Engineer: The target is an Hpt domain-containing protein from Leptospira.

Target sequence: MILDWSRLNGLKQGDEEEDRLWLEDMIRSLRKNMNVRLDNIKSFAAQRKSEELRAELHQTKGVAANFGLAALQAKVTEAEAKLKQGDLATCLTLCEDLPVIWEKTKTELETKFPE

Starting minibinder sequence: MLSLEERIQILLKQLKRMMKYLRRNGGGDEELKDQVYNVYYKVIALKNSDDDDDEEFIDKYFNEVQILLEAVKRRRR

Predicted complex (target, then binder):
């Protein structure tokens, strides 16, 4: 599963038009937010900044979980867990997969939320 | 007194209200809208995360939300 649509649509928490428009704005903003986070992860990984990397992975996990980005959530969860265990090398290898997973996630998002 | 989850919900509710207000009334204020969205993403990242560090983050985000709330209030005048 790449995207859990039930979870994502559940963020709306209301049936007013303002709630629908709010969700549309949030999804547009999600693309921007996630691009920045993945750039940060790449930079911190390249610099071996473990503490900064862990913090960014943790936040990415939370965003992915709440927006139903299931494949991203699974990967960053595993990466953060390895880093917490002191296994930086495995964490870095797992992070290499994130860009392709995000591209697949964006493709699915576009089916209902065009850019 | 308030649980972490309750504090997160308070902040998300305040941020959503600010977003709705700015959509209705702040059509040209993209920088403030971006700031509110960015803090929303910081706060929602804590929801359901169940991490020891979440208490430190939530206190920091409370301060950020109050700064944003004051900025939004100034626009209403």
């Amino acid at each position: 599963m790449i995207l859990d649509w039930s979870r994502l649509n559940g963020l709306k928490q209301g049936d007013e038009e303002e709630d629908r428009l709010w969700l549309e704005d949030m999804i547009r903003s999600l693309r921007k937010n996630m691009n920045v986070r993945l750039d940060n992860i790449k930079s911190f990984a390249a610099q071996r900044k473990s503490e900064e990397l862990r913090a960014e992975l943790h936040q990415t996990k939370g965003v992915a979980a709440n927006f139903g980005l299931a494949a991203l959530q699974a990967k960053v969860t595993e990466a953060e867990a390895k880093l917490k265990q002191g296994d930086l090398a495995t964490c870095l290898t797992l992070c290499e997969d994130l860009p392709v997973i995000w591209e697949k996630t964006k493709t699915e998002l576009e089916t209902k939320f065009p850019e | 007194m308030l649980s972490l989850e309750e504090r997160i919900q308070i902040l998300l509710k305040q941020l959503k209200r600010m977003m709705k207000y700015l959509r209705r009334n702040g059509g040209g204020d993209e920088e403030l809208k971006d700031q509110v969205y960015n803090v929303y993403y910081k706060v929602i990242a804590l929801k359901n995360s169940d991490d020891d560090d979440d208490e430190e983050f939530i206190d920091k985000y409370f301060n950020e939300v109050q700064i944003l709330l004051e900025a939004v209030k100034r626009r209403r005048r």

Analyst: Every structure and outcome here comes from comparing computed models, and none is measured.

Engineer: In which direction does the binder mutation K47R push binding?

Analyst: Nowhere; predicted binding stays put. Lys47, in a binder loop, rests against the target's Asn66 and hydrogen-bonds to it through its own backbone. Arginine keeps the positive charge and also touches and hydrogen-bonds to Asn66. The starting design remains the parent, on which the next mutant is built.

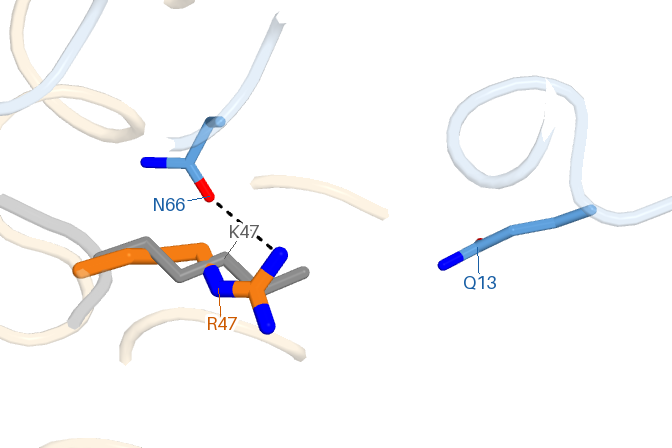
K47R near the target's Gln13 and Asn66, with the old side chain gray, the new one orange and target residues blue. In every panel, a dashed line is a polar contact in that particular model; only those that persist from model to model count as bonds in the text.

Engineer: True or false: with Y37N and K47R together, the binder no longer binds as well as the parent.

Analyst: False; it is predicted to bind better. On binder helix 2, Tyr37 hydrogen-bonds to the target's Asp25 and leans on Ser29, whereas Asn37 only grazes Met26 and Ser29. The binder's Tyr41 gains a hydrogen bond to target Ser29, and its Ile44 reaches target Val63. Since K47R alone is neutral, Y37N probably makes the difference, perhaps by letting the helix settle. Both mutations enter the new parent.

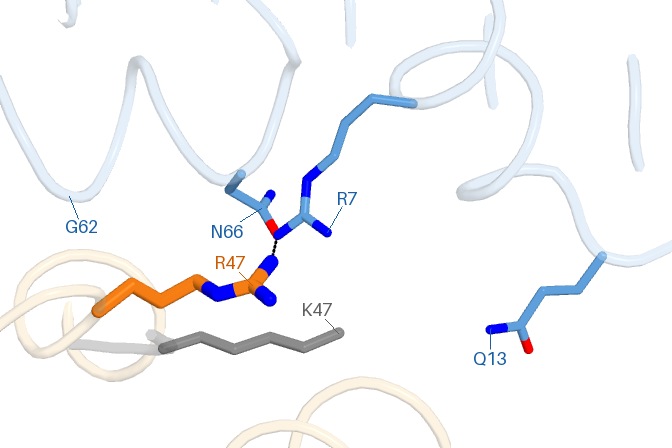
K47R with the target's Arg7, Gln13, Gly62 and Asn66.

Engineer: Does combining M19D, R24E, N37D and Y40K hurt binding?

Analyst: Yes, badly, in the prediction. The mutant cannot be placed reliably on the target, so its contacts are unknown. In the parent, Met19 and Tyr40 cover the target's Trp22 and Met26, and Arg24 forms a salt bridge with target Glu18. Putting charges against a greasy patch and facing acid with acid could both be costly, but no mutation is isolated.

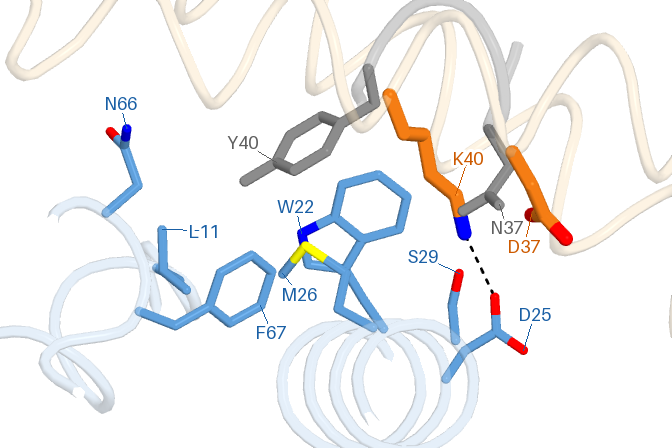
Y40K and N37D with target residues including Trp22, Asp25, Met26 and Ser29.

Engineer: Quick check on E56I: gain, loss, or wash?

Analyst: A predicted wash. At this position on binder helix 3, neither glutamate nor isoleucine makes lasting contact with the target. The parent stays.

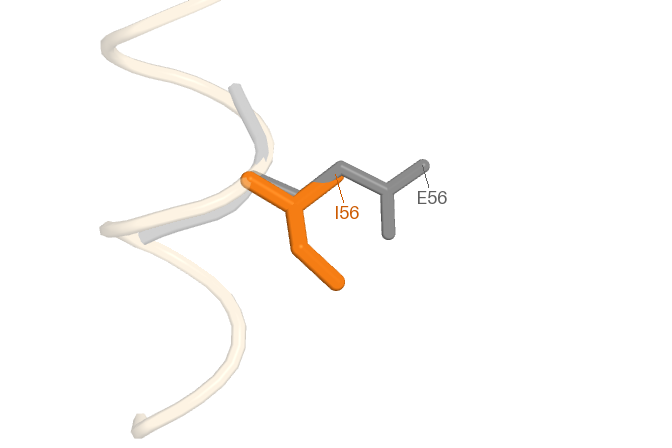
E56I, with no target residue close enough to draw.

Engineer: Does the mutant with K16F and D51W bind more tightly or more loosely than the parent?

Analyst: Much more loosely, by prediction. Lys16, on binder helix 1, forms a salt bridge with the target's Asp19, hydrogen-bonds to its Lys12 backbone and lies against its Trp22. Phenylalanine touches target Gln13 and Trp22 but makes neither polar link. In the binder loop, Trp51 gives up Asp51's salt bridge to target Arg54 and finds no replacement. Either loss could matter.

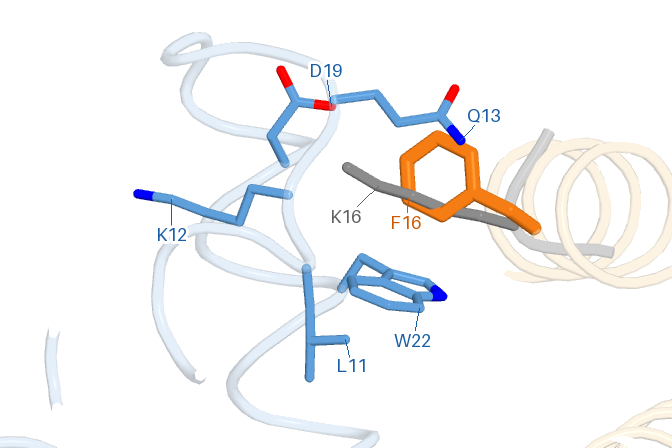
K16F with the target's Lys12, Gln13, Asp19 and Trp22.

Engineer: Which way does K16F alone push binding?

Analyst: Downward in the model, though less than the pair does. The ring again meets the target's Gln13 and Trp22 while the links to Asp19 and Lys12 vanish. Lysine seems to suit this spot because its hydrocarbon stem can lie on tryptophan while its charged tip reaches polar partners. D51W probably adds to the pair's loss. Lys16 stays in the binder.

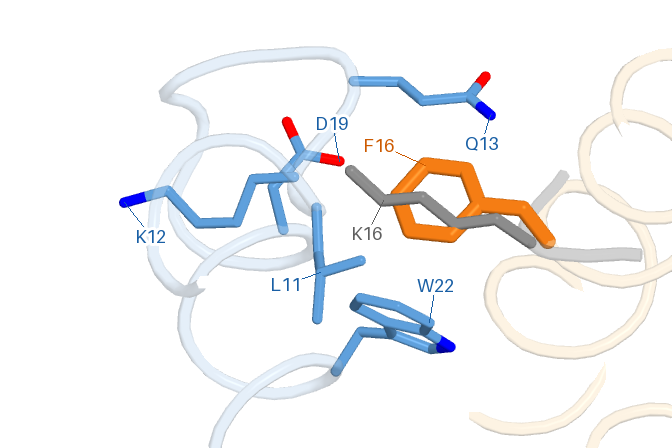
K16F alone, with the target's Lys12, Gln13, Asp19 and Trp22.

Engineer: True or false: R24K leaves the binder weaker than the parent.

Analyst: False; it is expected to bind about as well. The binder's Arg24 pairs with target Glu18, and lysine holds no stable contact, so that salt bridge appears dispensable. The mutation is not kept.

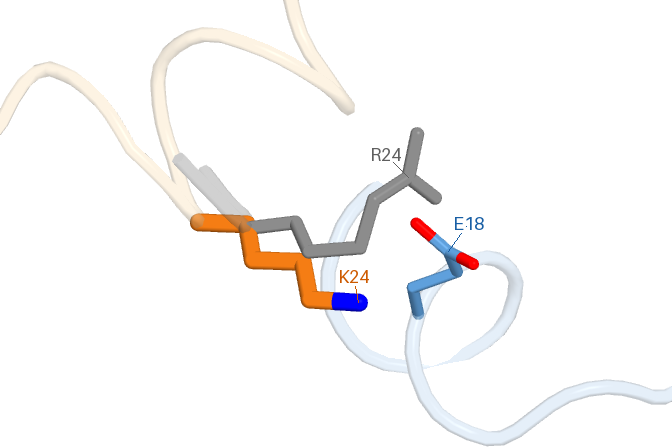
R24K with the target's Glu18.

Engineer: Does Y41L hurt binding?

Analyst: No, it is predicted to help. Tyr41, on binder helix 2, sits among the target's Met26, Ser29, Asn33, Val63 and Phe67, hydrogen-bonding to Ser29 and the Leu30 backbone. Leucine gives up those bonds and the Val63 contact but nestles against Leu30. This largely nonpolar pocket may prefer a compact hydrocarbon to a long ring with a hydroxyl to satisfy. This mutant becomes the parent.

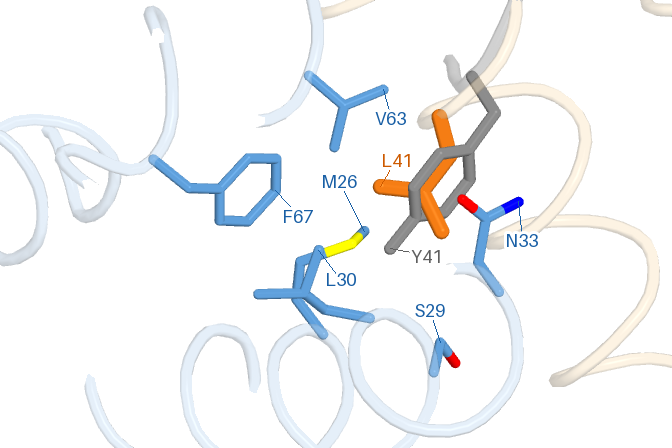
Y41L among the target's Met26, Ser29, Leu30, Asn33, Val63 and Phe67.

Engineer: I44V with S49K: gain, loss, or wash?

Analyst: A computed loss. Ile44, on binder helix 2, touches the target's Asn66 and Phe67, and its backbone hydrogen-bonds to Asn66. The shorter valine touches Val63 and Asn66, losing Phe67 and that bond. In the binder loop, Lys49 drops serine's hydrogen bond to target His58. A new salt bridge from binder Asp50 to target Lys61 apparently cannot compensate. Either mutation could be responsible, and neither is kept.

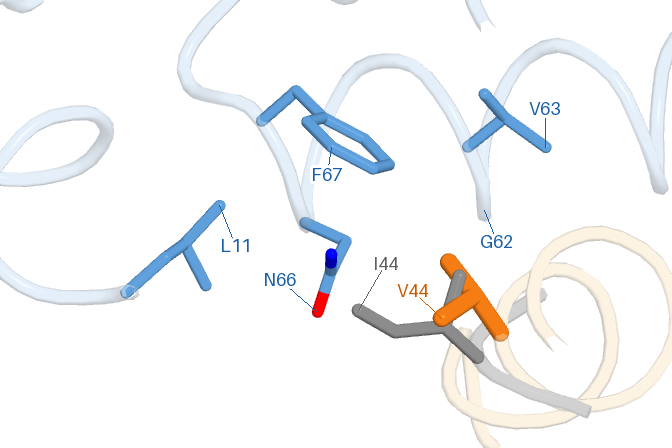
I44V with target residues including Val63, Asn66 and Phe67.

Engineer: Does the D53G mutant bind more tightly or more loosely?

Analyst: Neither; modelled binding is about the same. In this parent, Asp53 on helix 3 has no persistent target partner, and glycine has none either. The parent is unchanged.

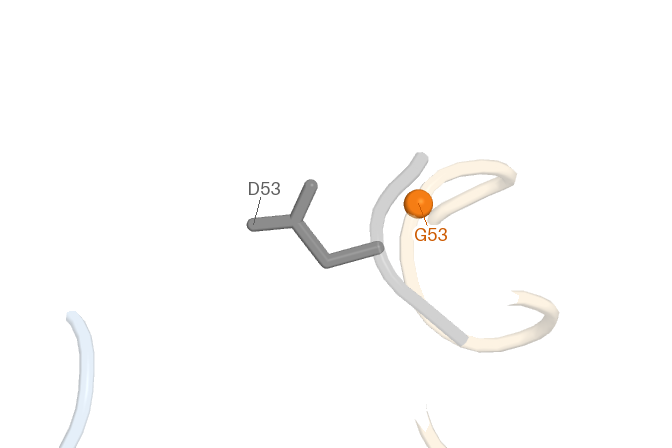
D53G, with no target residue near enough to show.

Engineer: In which direction do R24N and A45N together push binding?

Analyst: Downward, by prediction. The binder's Asn24 only brushes target Glu18. Its Ala45 touches target Gln59, and asparagine there adds hydrogen bonds to Gln59 and the Val63 backbone. However, binder Leu41 loses target Leu30, binder Ile44 loses target Phe67, and binder Arg47 loses its hydrogen bond to target Asn66. The new bonds may come at the expense of neighboring packing, though A45N is not isolated. Both are dropped.

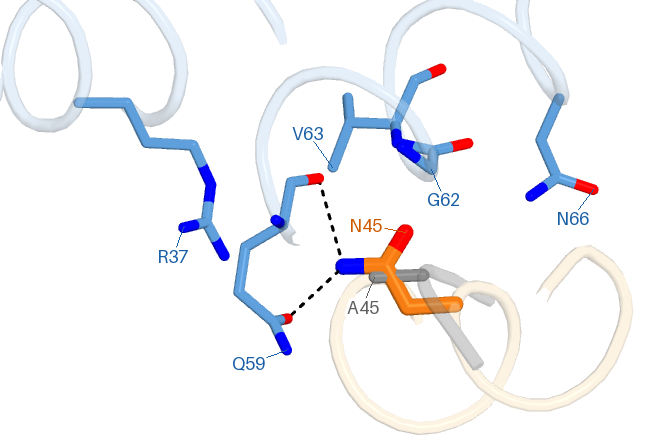
A45N with target residues including Gln59, Gly62 and Val63.

Engineer: True or false: with I58V, the binder falls short of the parent.

Analyst: False; predicted binding is about equal. Neither side chain at this position on binder helix 3 steadily engages the target, and the parent stands.

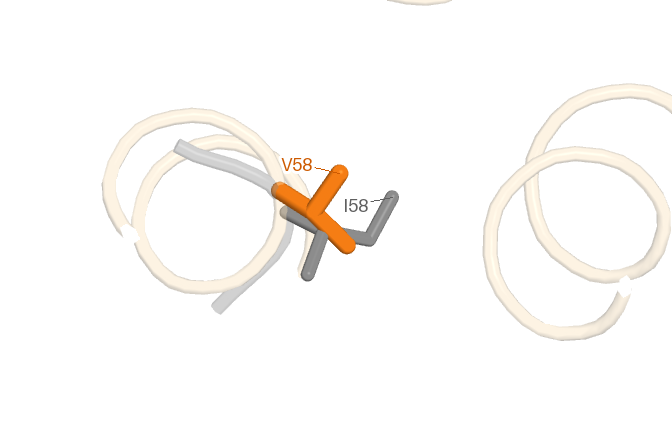
I58V, with no target residue within drawing range.

Engineer: Do K20D and S49V hurt binding?

Analyst: Yes, in the model they do. Lys20, on binder helix 1, lies along the target's Glu18 and forms a salt bridge with its Asp19. Aspartate loses that bridge and puts negative charge beside Glu18. The binder's Val49 cannot keep serine's hydrogen bond to target His58, and its Lys16 lets go of the target's Lys12 backbone. Repulsion plausibly contributes, but the mutations' effects cannot be separated.

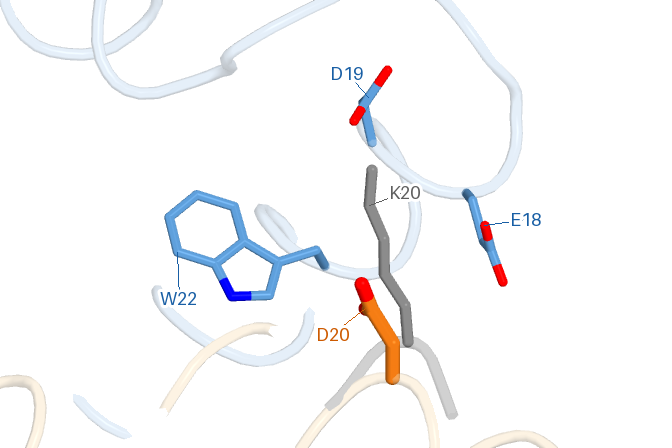
K20D with the target's Glu18, Asp19 and Trp22.

Engineer: Quick check on M19K, L41F, S49D and F57K together: gain, loss, or wash?

Analyst: A large predicted loss, which the contacts do not readily explain. The binder's Lys19 gains a salt bridge to target Asp25 as its Arg23 loses one. Its Phe41 keeps the pocket contacts, its Asp49 still bonds to target His58, and its position 57 stays off the interface. Binder Asn37 does lose its packing against target Met26 and Ser29. Crowding in the pocket or charge beside target Trp22 is a possible cause. The parent stays.

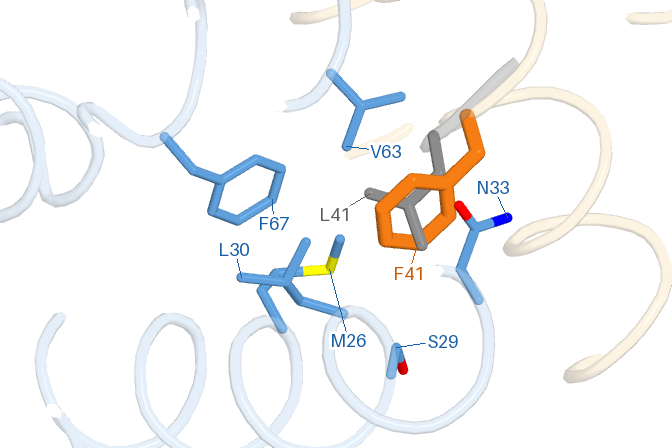
L41F among the target's Met26, Ser29, Leu30, Asn33, Val63 and Phe67.

Engineer: Is binding tighter or looser with N48L?

Analyst: Neither, as computed. Asn48, in the binder loop, skims the target's Arg7, while leucine rests on its Ala65. That added nonpolar contact brings no evident benefit, so it is not carried forward.

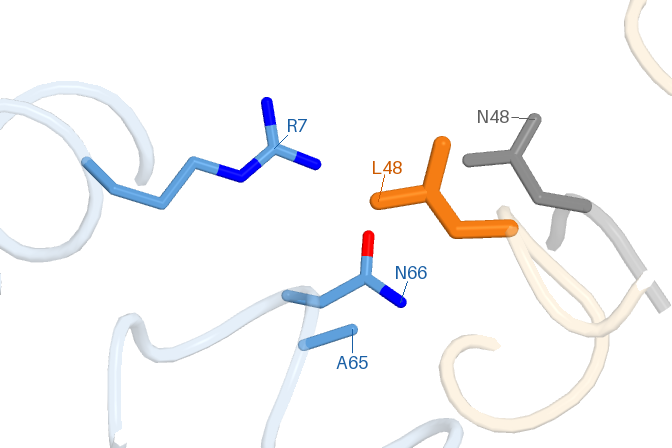
N48L with the target's Arg7, Ala65 and Asn66.

Engineer: Which way do M19F, K20I, D34E and S49D push binding?

Analyst: Upward, in the prediction. The binder's Phe19 touches the target's Trp22 and Asp25, as methionine does. Its Ile20 stays against target Glu18 without the Asp19 salt bridge, its Glu34 keeps the bridge to target Lys32, and its Asp49 loses target His58. Binder Asn37 gains a hydrogen bond to target Asp25, which loses its bridge to binder Arg23. An aromatic ring may fit tryptophan better, but no single mutation can take the credit. All four pass into the new parent.

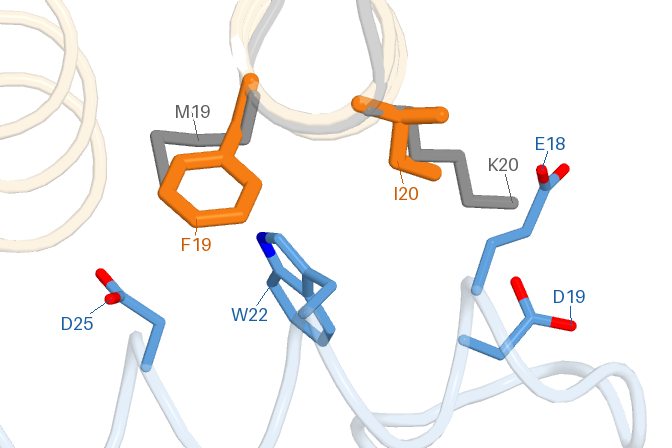
K20I and M19F with the target's Glu18, Asp19, Trp22 and Asp25.

Engineer: True or false: with I20N, L41R, R47L and D49L, the binder no longer matches the parent.

Analyst: True; it is predicted to bind far less well. The binder's Arg41 hydrogen-bonds to target Ser29 but loses Met26 and brings charge into the nonpolar pocket, a plausible penalty. Binder Leu47 scarcely reaches target Asn66, and binder Glu34 loses its bridge to target Lys32. The binder's Asn20 still touches target Glu18, and its Leu49 meets target His58. The blame may be shared, and none is kept.

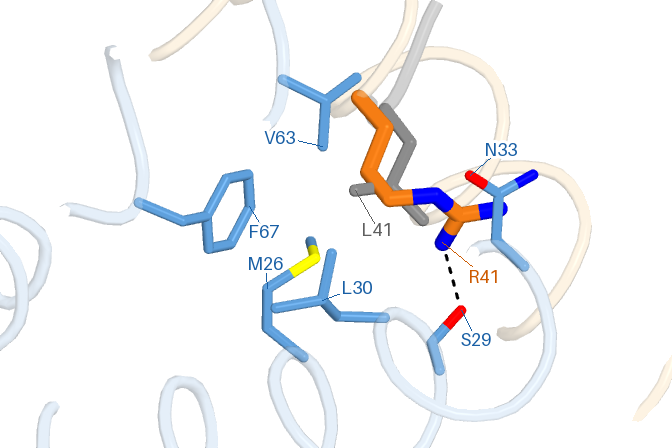
L41R among the target's Met26, Ser29, Leu30, Asn33, Val63 and Phe67.

Engineer: Does combining K16L, R24E, Y40R and R47L hurt binding?

Analyst: Yes, predicted binding falls sharply, and no trustworthy arrangement of the complex emerges. Judging from the parent, the binder's Leu16 cannot pair with target Asp19, its Glu24 would face target Glu18, and its Arg40 would put charge on target Trp22 and Met26. Its Leu47 might also loosen the hold on target Asn66. These remain inferences, and the parent stays.

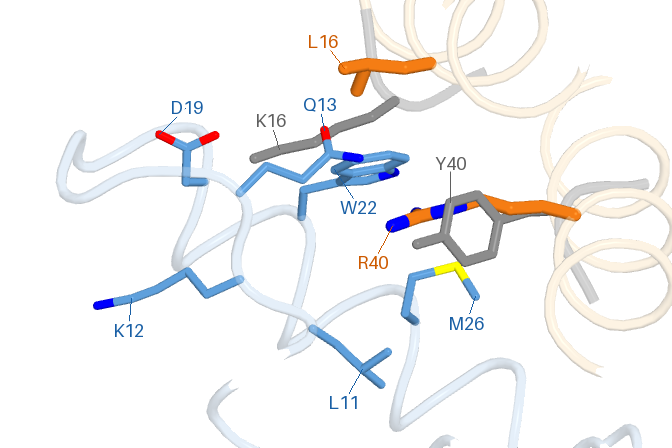
K16L and Y40R with target residues including Lys12, Asp19, Trp22 and Met26.

Engineer: Which design is best overall?

Analyst: The current parent, carrying M19F, K20I, D34E, Y37N, Y41L, K47R and S49D. It is predicted to bind far better than the starting design, with a confidently modelled interface.

Final sequence: MLSLEERIQILLKQLKRMFIYLRRNGGGDEELKEQVNNVYLKVIALRNDDDDDDEEFIDKYFNEVQILLEAVKRRRR

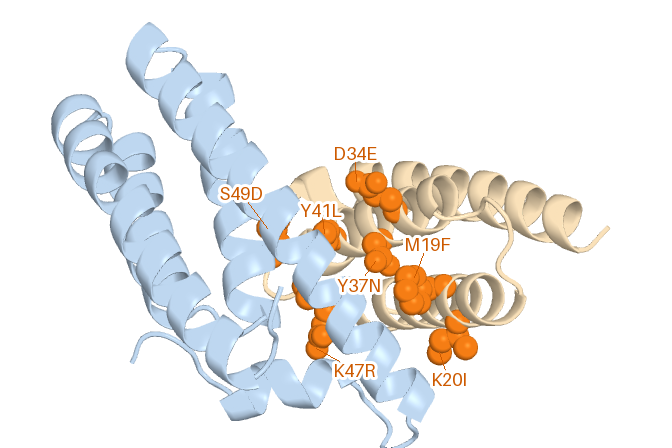
The whole final complex, with the target pale blue, the binder pale orange and side chains that differ from the start as orange spheres.

Engineer: What does this target want from a binder?

Analyst: The predictions favor a nonpolar center with polar links around it, carried mainly by binder helices 1 and 2. On helix 1, they favor lysine at 16, reaching the target's Asp19 and Lys12 backbone. Phenylalanine at 19, against target Trp22, and isoleucine at 20, against target Glu18, are supported only as part of a group of mutations.

On helix 2, they favor a small polar asparagine at 37, near the target's Asp25 and Ser29, and a compact leucine at 41, among its Met26, Leu30 and Phe67. The best design also retains an acid at 34 for target Lys32, tyrosine at 40 over target Trp22 and Met26, and isoleucine at 44 against target Asn66 and Phe67. At loop position 47, lysine and arginine serve about equally.

They disfavor phenylalanine at binder position 16. Mutants with charge at 19, 40 or 41, or acid at 20 or 24, also fare poorly, though always with other mutations present. The single changes on helix 3 offer no predicted gain, and extra hydrogen bonds seem a poor trade when the central packing suffers.